Target, an NFACT RNA-binding domain-containing protein from a viral metagenome: MIEDHFRGYVIWIGRNQDENDELVTKASPEDYWLHLASVPSPHCIIDNPSGKRIHHKIIKHAAYLTKKYSKYSHVQKIDVCVTRIKFIKKTNKKGLVTVLNLIKIINS

Starting nanobody, numbered sequentially along the chain: QVQLVESGGGLVQTGGSLRLSCAASGRTFIILFMGWFRQAPGKEREFVSSIFWIGDSTFYANSVKGRFTISRDNAKNTVYLQMNSLKAEDTAVYYCAATRSIGGYVTDESLYEYWGQGTQVTVSS

A model of the two together, with the target as the first chain:
């Protein structure tokens, strides 16, 4: 899995279905989760140990990384879903999650 | 828990138009994508169109691009499919579908967990 450091935050990106599943399983409820809205993509986790709302510049950078490491890095614009781990539920299909509440959409 | 009810199907001549509607009820605030699939007799169900319920993105199968237009009215919890320049090969049962899930292709029926009962569209020459 990919580890990025940005403005004091740690951002994780899964490289495959097993890493994506591991990231979601191990994440804390207040961590941020990002994924491309309409296609399979890496799962991206922003560690959020404070549990507080983080600055949109951090979320925007994570959205860029999510797209960059996807098969769609060269698509001109694509929607990225953003929420917290507490608002997603794993399904019995790896890589597929149910979203209970969506915080933000970033067109990246 | 979401219920979907399609309407607007019927018989139409080649080159004609129909507008399908799909009204959603129940916990509609959880919907992320809503769209249409169709199934002709003896064929697998296939993707027609989908719309991001809370965004601006729309998606179309290549066979319907330029002829079909998907739209939504969030105040009415309704999605529409405007079907123009209809062809015999558009004859099918049209199903409304919705999902609250992320991680798959919006063109893949396995992403969608809520389905209507279907409405028949028949295009005759």
């Amino acid at each position: 899995m990919i580890e990025d450091h940005f403005r004091g935050y740690v951002i994780w990106i899964g490289r495959n279905q097993d890493e994506n599943d591991e990231l979601v399983t191990k994440a804390s409820p207040e961590d941020y989760w990002l994924h491309l809205a309409s296609v399979p993509s890496p799962h991206c986790i922003i560690d959020n140990p404070s549990g507080k709302r983080i600055h949109h510049k951090i979320i925007k950078h994570a959205a860029y990384l999510t797209k960059k490491y996807s098969k769609y890095s060269h698509v001109q614009k694509i929607d990225v879903c953003v929420t917290r781990i507490k608002f997603i539920k794993k399904t019995n299909k790896k890589g597929l999650v149910t979203v209970l509440n969506l915080i933000k959409i970033i067109n990246s | 828990q979401v219920q979907l009810v399609e309407s607007g199907g019927g018989l139409v001549q080649t080159g004609g138009s129909l507008r399908l509607s799909c009204a959603a009820s129940g916990r509609t605030f959880i919907i992320l994508f809503m769209g249409w699939f169709r199934q002709a007799p003896g064929k697998e169900r296939e993707f027609v169109s989908s719309i991001f319920w809370i965004g601006d993105s729309t998606f179309y199968a290549n066979s319907v691009k330029g002829r079909f237009t998907i739209s939504r009215d969030n105040a009415k919890n309704t999605v529409y499919l405007q079907m123009n320049s209809l062809k015999a090969e558009d004859t099918a049962v049209y199903y409304c579908a919705a999902t609250r899930s992320i991680g798959g292709y919006v063109t893949d029926e396995s992403l969608y967990e809520y389905w209507g009962q279907g409405t028949q569209v028949t295009v005759s020459s």

All structures and binding changes described here are computed predictions, not measurements.

## Variant 1

R100I+G103K+Y105D alters the binder's CDR3. R100 lies against target T98 and pairs backbones with V99, G103 skims target H35, P40 and L96, and Y105 rests on target V39 and P40 while hydrogen-bonding to Y72. The combination is predicted to hinder binding severely. No reliable pose emerges, so the damage cannot be located.

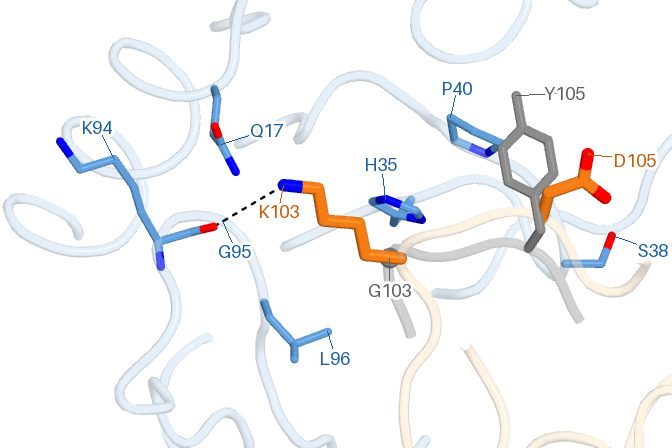
G103K and Y105D near target H35, P40 and L96, with old side chains gray, new ones orange and target residues blue. Throughout, dashed lines are the polar contacts of just the one model drawn; the discussion ignores those that don't recur across predictions.

## Variant 2

S101P+I102V+G103K changes neighbouring residues. S101 touches target L96, while I102 nestles among target W33, H35, A37, C81 and V99 and pairs backbones with V97. Predicted affinity falls far below the incumbent's, still the starting design. The pose is again uncertain. G103K is common to both losses, but has company each time.

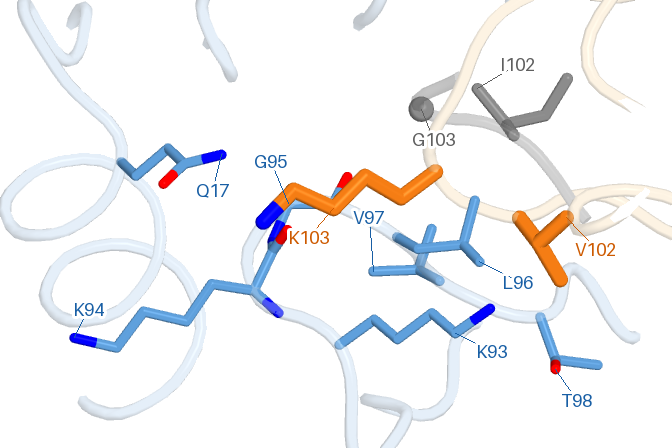
I102V and G103K, overlaid on the earlier pose, near target G95, L96 and V97.

## Variant 3

L32E+F59H+Y105F spans all three CDRs. L32 contacts target V99, F59 contacts target S38, and Y105 bonds to target Y72. These mutations greatly compromise predicted affinity. H59 gains a hydrogen bond to S38, but F105 lacks the hydroxyl for Y72, and E32 puts a charge against nonpolar V99. Either could outweigh the gain.

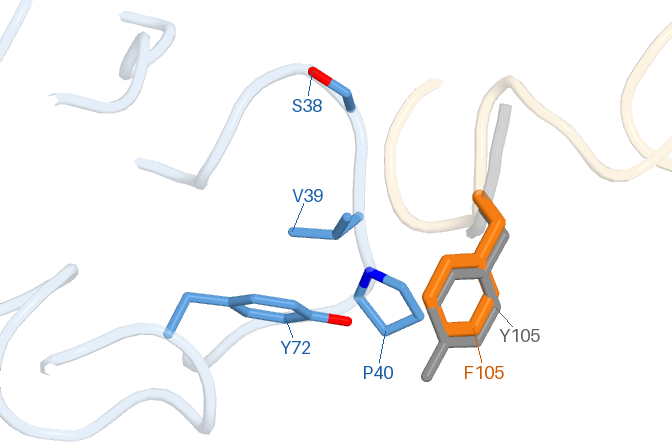
Y105F beside target V39, P40 and Y72.

## Variant 4

R100T+S101R replaces the binder residues lying against target T98 and L96, respectively. Modelled binding is enhanced, and this variant becomes the incumbent. T100 keeps the backbone bond to target V99, which needs no particular side chain. R101 reaches both L96 and V97, suggesting that arginine's long hydrocarbon stem covers this surface better than serine can.

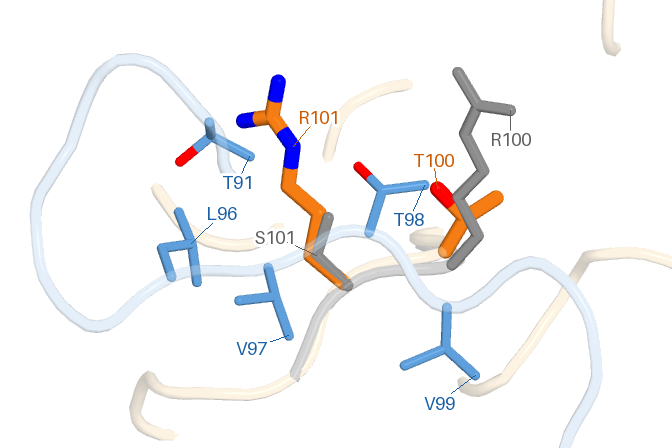
R100T and S101R along target L96, V97, T98 and V99.

## Variant 5

R101F+G103K+S110N replaces the new arginine on target L96 and V97, the glycine near target H35, and a serine grazing target K93. Much predicted affinity is lost. The binder cannot be placed reliably, as with the earlier variants containing G103K.

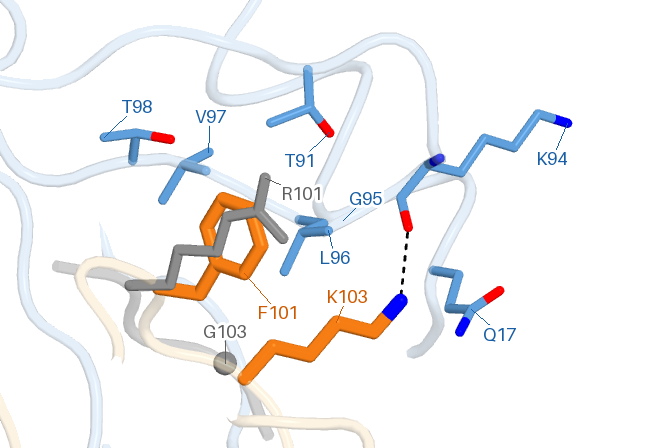
R101F and G103K near target T91, G95 and L96.

## Variant 6

In L32I+F52N+S57T, the outgoing L32 touches target V99, F52 covers target A37, D79 and I105, and S57 hydrogen-bonds to D79. This is likely a poorer binder than the incumbent. I32 and T57 preserve their contacts, whereas N52 trades the ring's packing for a hydrogen bond to D79. Lost nonpolar coverage is a plausible cause.

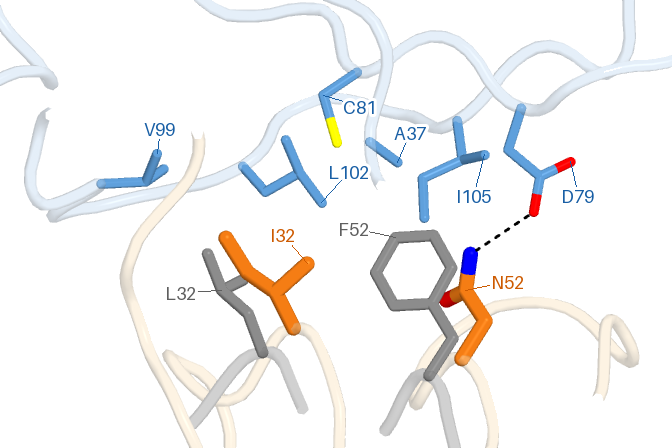
F52N and L32I with target A37, D79, V99 and I105.

## Variant 7

G103V+G104V+Y105W enlarges both glycines that skim target P40 and L96, along with the tyrosine bonded to target Y72. The changes are predicted to hinder binding badly, and no dependable pose results. Branched valines cannot bend a backbone as glycine can, so the loop may lose its shape, though tryptophan's bulk could also matter.

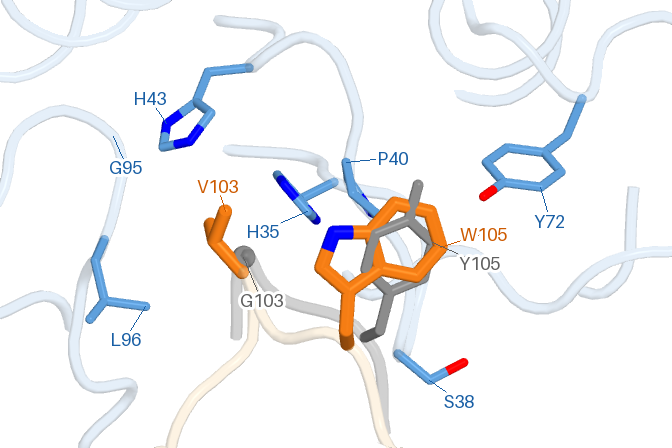
G103V and Y105W near target H35, P40 and Y72.

## Variant 8

I54M+G55N+G104L changes an isoleucine resting on target L102 and I105, and glycines that only brush target I105 and the P40/L96 region. Predicted affinity improves, making this the incumbent. M54 keeps the isoleucine's partners, N55 hydrogen-bonds to target D79, and L104 settles against L96. Binder I30 and L32 also gain contact with target N101 and L102, respectively. Filling unused space probably helps, and position 104 evidently can take a side chain.

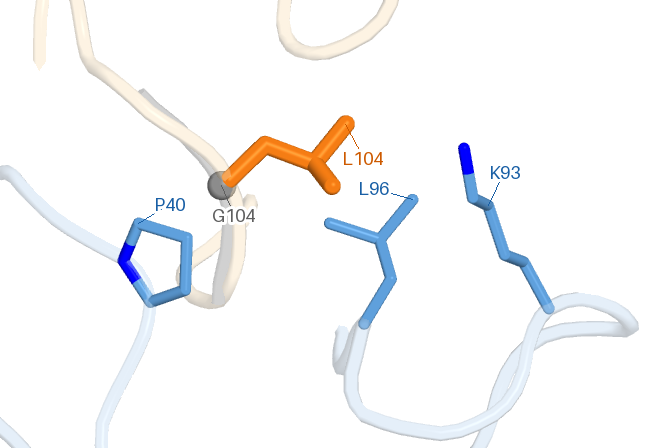
G104L among target P40, K93 and L96.

## Variant 9

T100L+G103R+L111I alters the threonine paired with target V99's backbone, the glycine near target H35, and a leucine now only marginally touching target L96. The mutations sharply compromise predicted affinity. Without a trustworthy pose there are no contacts to interpret, but suspicion of position 103 grows.

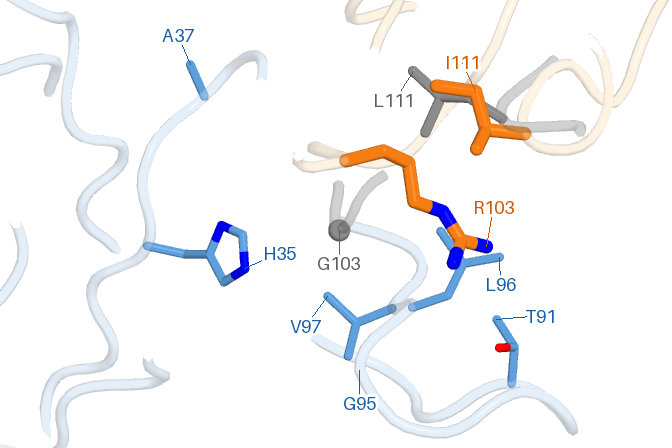
G103R and L111I, overlaid on the earlier pose, near target H35, G95 and L96.

## Variant 10

L32K+L111I replaces one leucine lying on target V99 and L102 and another at the edge of target L96. Modelled binding is reduced. Yet K32 keeps its packing and bonds to V99's backbone, and I111 contacts L96 more fully. Binder I30 and F52 lose contact with target N101 and D79, respectively. The contacts offer no clear explanation, though partly burying lysine's charge may be costly.

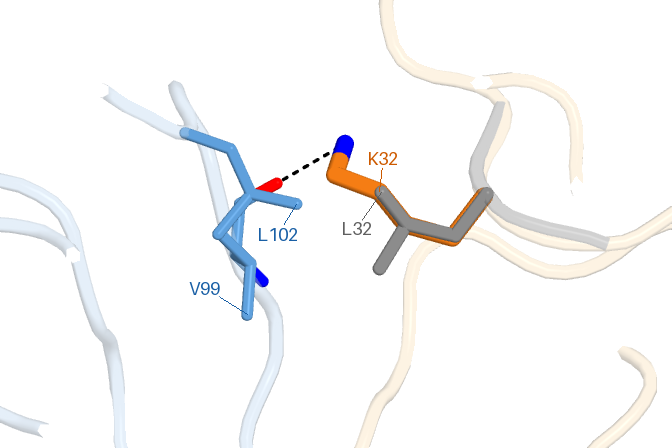
L32K beside target V99 and L102.

## Variant 11

S57T+V106A changes the serine bonded to target D79 and the valine that touches target S38 and pairs with its backbone. Predicted affinity is essentially neither gained nor lost, and the incumbent stays. Both interactions survive: threonine still offers a hydroxyl, and alanine the same backbone. Valine's extra bulk seems dispensable.

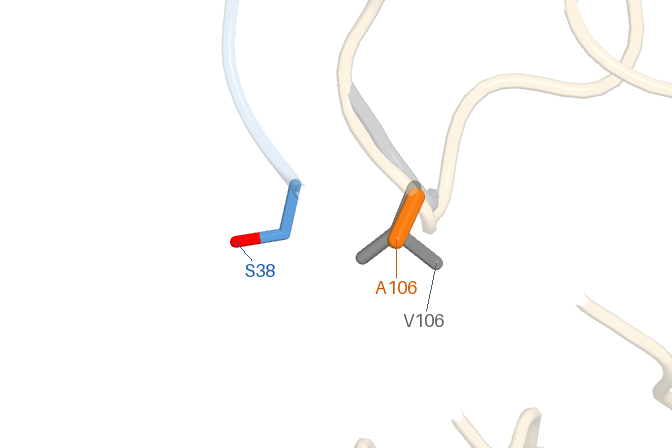
V106A beside target S38.

## Variant 12

F29Y+R101Y replaces a phenylalanine on target L100 and the arginine now spanning target T91, L96 and V97. The result is likely a weaker binder than the incumbent. Y29 has no stable target contact, its neighbour I30 leaves target N101, and Y101 exchanges V97 for T98. Either the loosened CDR1 or the less flexible residue at 101 could be responsible.

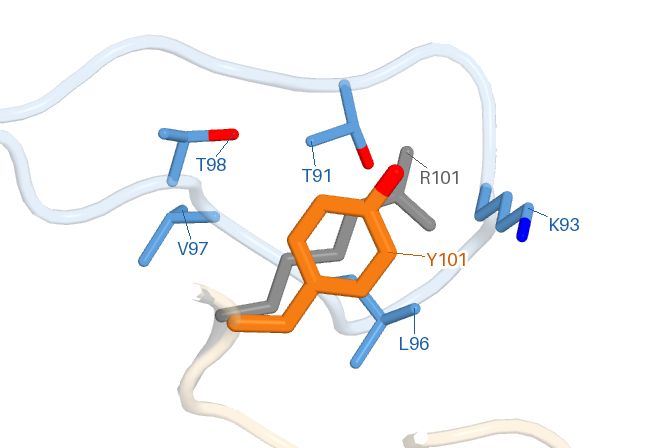
R101Y near target T91, L96, V97 and T98.

## Variant 13

F59M+G103Q+V106E alters F59 and V106, both on target S38, and the glycine near target H35. The set is predicted to hinder binding greatly, leaving no credible pose. Glutamine is neutral, so positive charge at 103 cannot be the common thread in these losses.

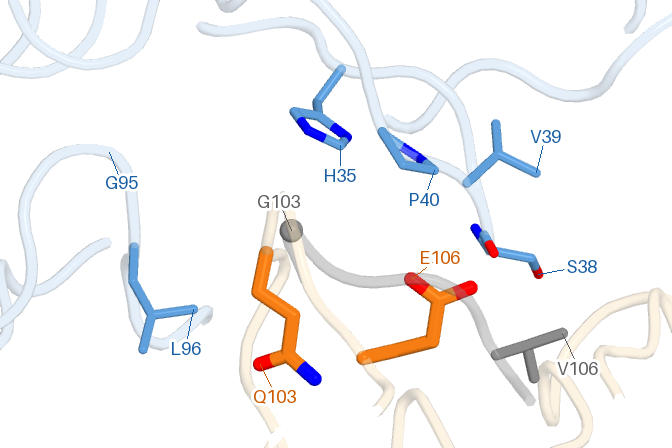
G103Q and V106E near target H35, S38 and P40.

## Variant 14

I30W+F33Q changes CDR1, where I30 touches target L100 and N101, and F33 covers target A37 and S38. Predicted affinity is diminished versus the incumbent. W30 retains only L100, Q33 makes no lasting contact, and binder I102 also loses A37. The F33 ring may help organize the packing around that small target residue.

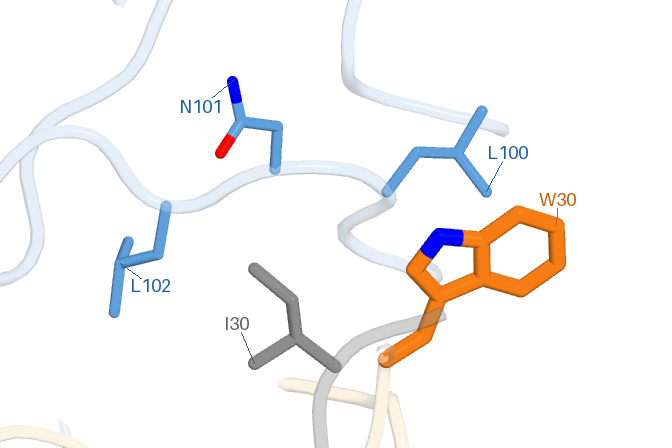
I30W near target L100, N101 and L102.

## Variant 15

I30S+F52L+S57R replaces the isoleucine on target L100 and N101, the ring over target A37, D79 and I105, and the serine bonded to D79. The mutations boost predicted affinity and are carried forward in a new incumbent. S30 hydrogen-bonds to L100's backbone, L52 keeps nonpolar contact with I105, and R57 forms a salt bridge with D79. Binder M54 also reaches target K104. Pairing opposite charges is an attractive explanation, although no mutation is tested alone.

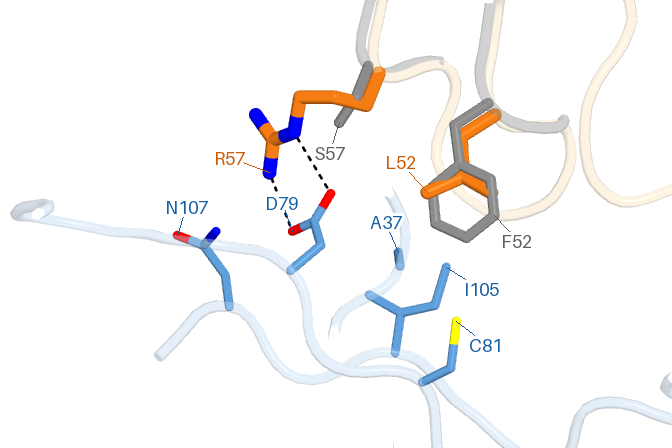
F52L and S57R with target A37, D79 and I105.

## Variant 16

F33E+R57Q removes the ring on target A37 and S38 and the arginine paired with target D79. Modelled binding is greatly reduced. E33 and Q57 hardly reach the target, and binder I102 again loses A37. Giving up both the packing and the salt bridge probably accounts for the drop.

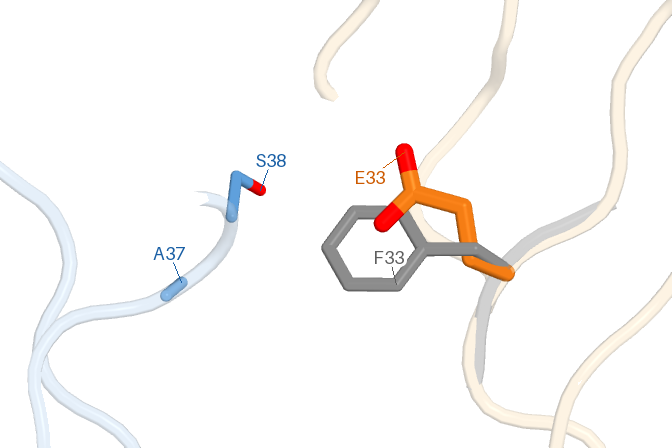
F33E near target A37 and S38.

## Variant 17

R57T+L104R+V106P changes the binder's partners for target D79, L96 and S38, respectively. Predicted affinity is lost as a result. T57 offers a hydrogen bond in place of the salt bridge. R104 still touches L96 but brings positive charge near target K93. Proline has no backbone NH, and the backbone bond to S38 that alanine preserved disappears. Each could contribute.

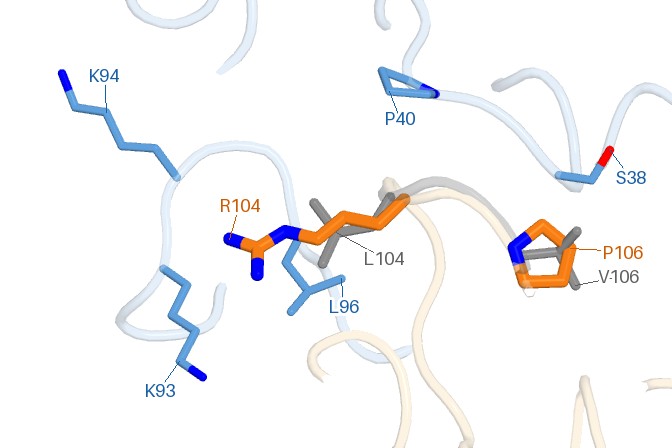
L104R and V106P near target S38, K93 and L96.

## Variant 18

I102Q+G103E+L104N puts polar residues in place of the isoleucine among target W33, H35, A37 and V99, the adjacent glycine, and the leucine on target L96. This is likely a far poorer binder than the incumbent. Q102 hydrogen-bonds to H35 and the backbone of target L36 and A37, but loses V99. E103 presses against target G95 and L96, N104 leaves L96, and binder L32 loses its packing. Buried polar groups must shed water, and the new bonds may not repay that cost.

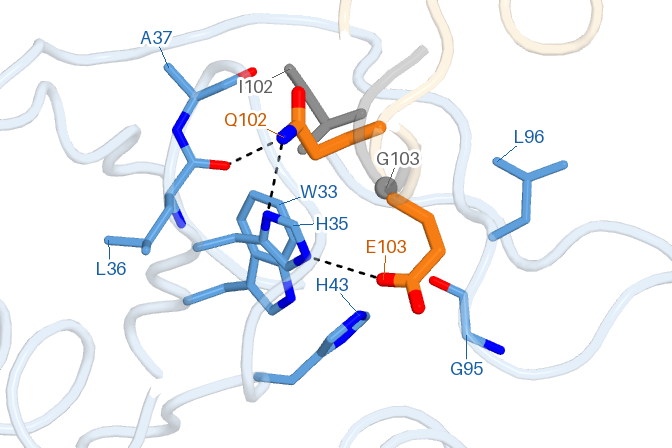
I102Q and G103E among target W33, H35, A37 and L96.

## Variant 19

S30F+G103H+Y105S replaces the serine bonded to target L100's backbone, the glycine near target H35, and the tyrosine on target V39, P40 and Y72. The combination is predicted to hinder binding severely. H103 fits in, hydrogen-bonding to H35 and target G95's backbone, but F30 trades its bond for packing and S105 gives up nearly all the tyrosine's contacts. A side chain can thus be modelled at 103, though perhaps at the expense of the loop's preferred shape.

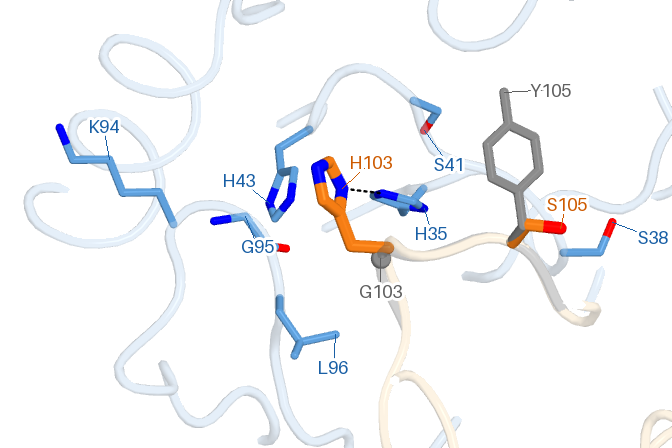
G103H and Y105S near target H35, S38, G95 and L96.

## The overall best design

Variant 15, predicted to bind far better than the start and with a confidently modelled interface, has this sequence: QVQLVESGGGLVQTGGSLRLSCAASGRTFSILFMGWFRQAPGKEREFVSSILWMNDRTFYANSVKGRFTISRDNAKNTVYLQMNSLKAEDTAVYYCAATTRIGLYVTDESLYEYWGQGTQVTVSS

It carries R100T+S101R, I54M+G55N+G104L and I30S+F52L+S57R.

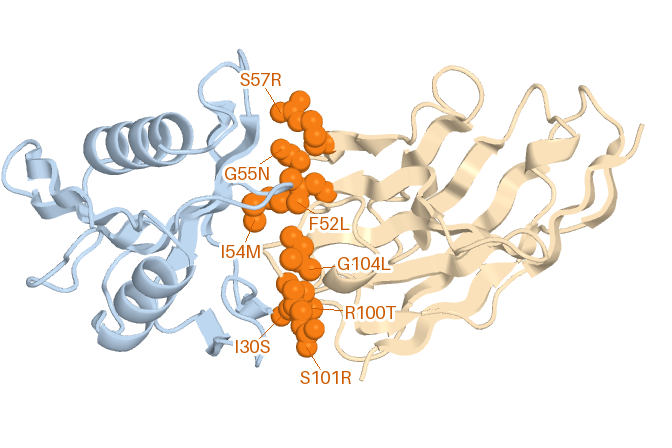
The final complex, with the target pale blue, the binder pale orange and side chains that differ from the start as orange spheres.

## What the target wants

The predictions favor a CDR3 held by backbone bonds from binder positions 100, 102 and 106 to target V99, V97 and S38. Side chains at 100 and 106 can be small, but proline at 106 breaks the pairing. Nonpolar I102 suits the pocket around target W33 and H35, while R101 and L104 cover target L96. Y105 supplies both a ring for target V39 and P40 and a hydroxyl for Y72. Glycine is the safest choice at 103: every variant replacing it or Y105 fares far worse, though always with other mutations present.

In CDR2, the predictions favor nonpolar L52 and M54 against target I105, with N55 and positively charged R57 addressing target D79, and F59 retained on target S38. In CDR1, they favor S30 bonding to target L100's backbone, L32 on target V99 and L102, and aromatic F33 over target A37 and S38.

They disfavor charge at binder position 32, polar replacements at 33, 52 and 102, aromatic rings at 101, and positive charge near target K93. Because mutations come in groups, these preferences are inferences, but new hydrogen bonds repeatedly fail to rescue variants that give up nonpolar packing.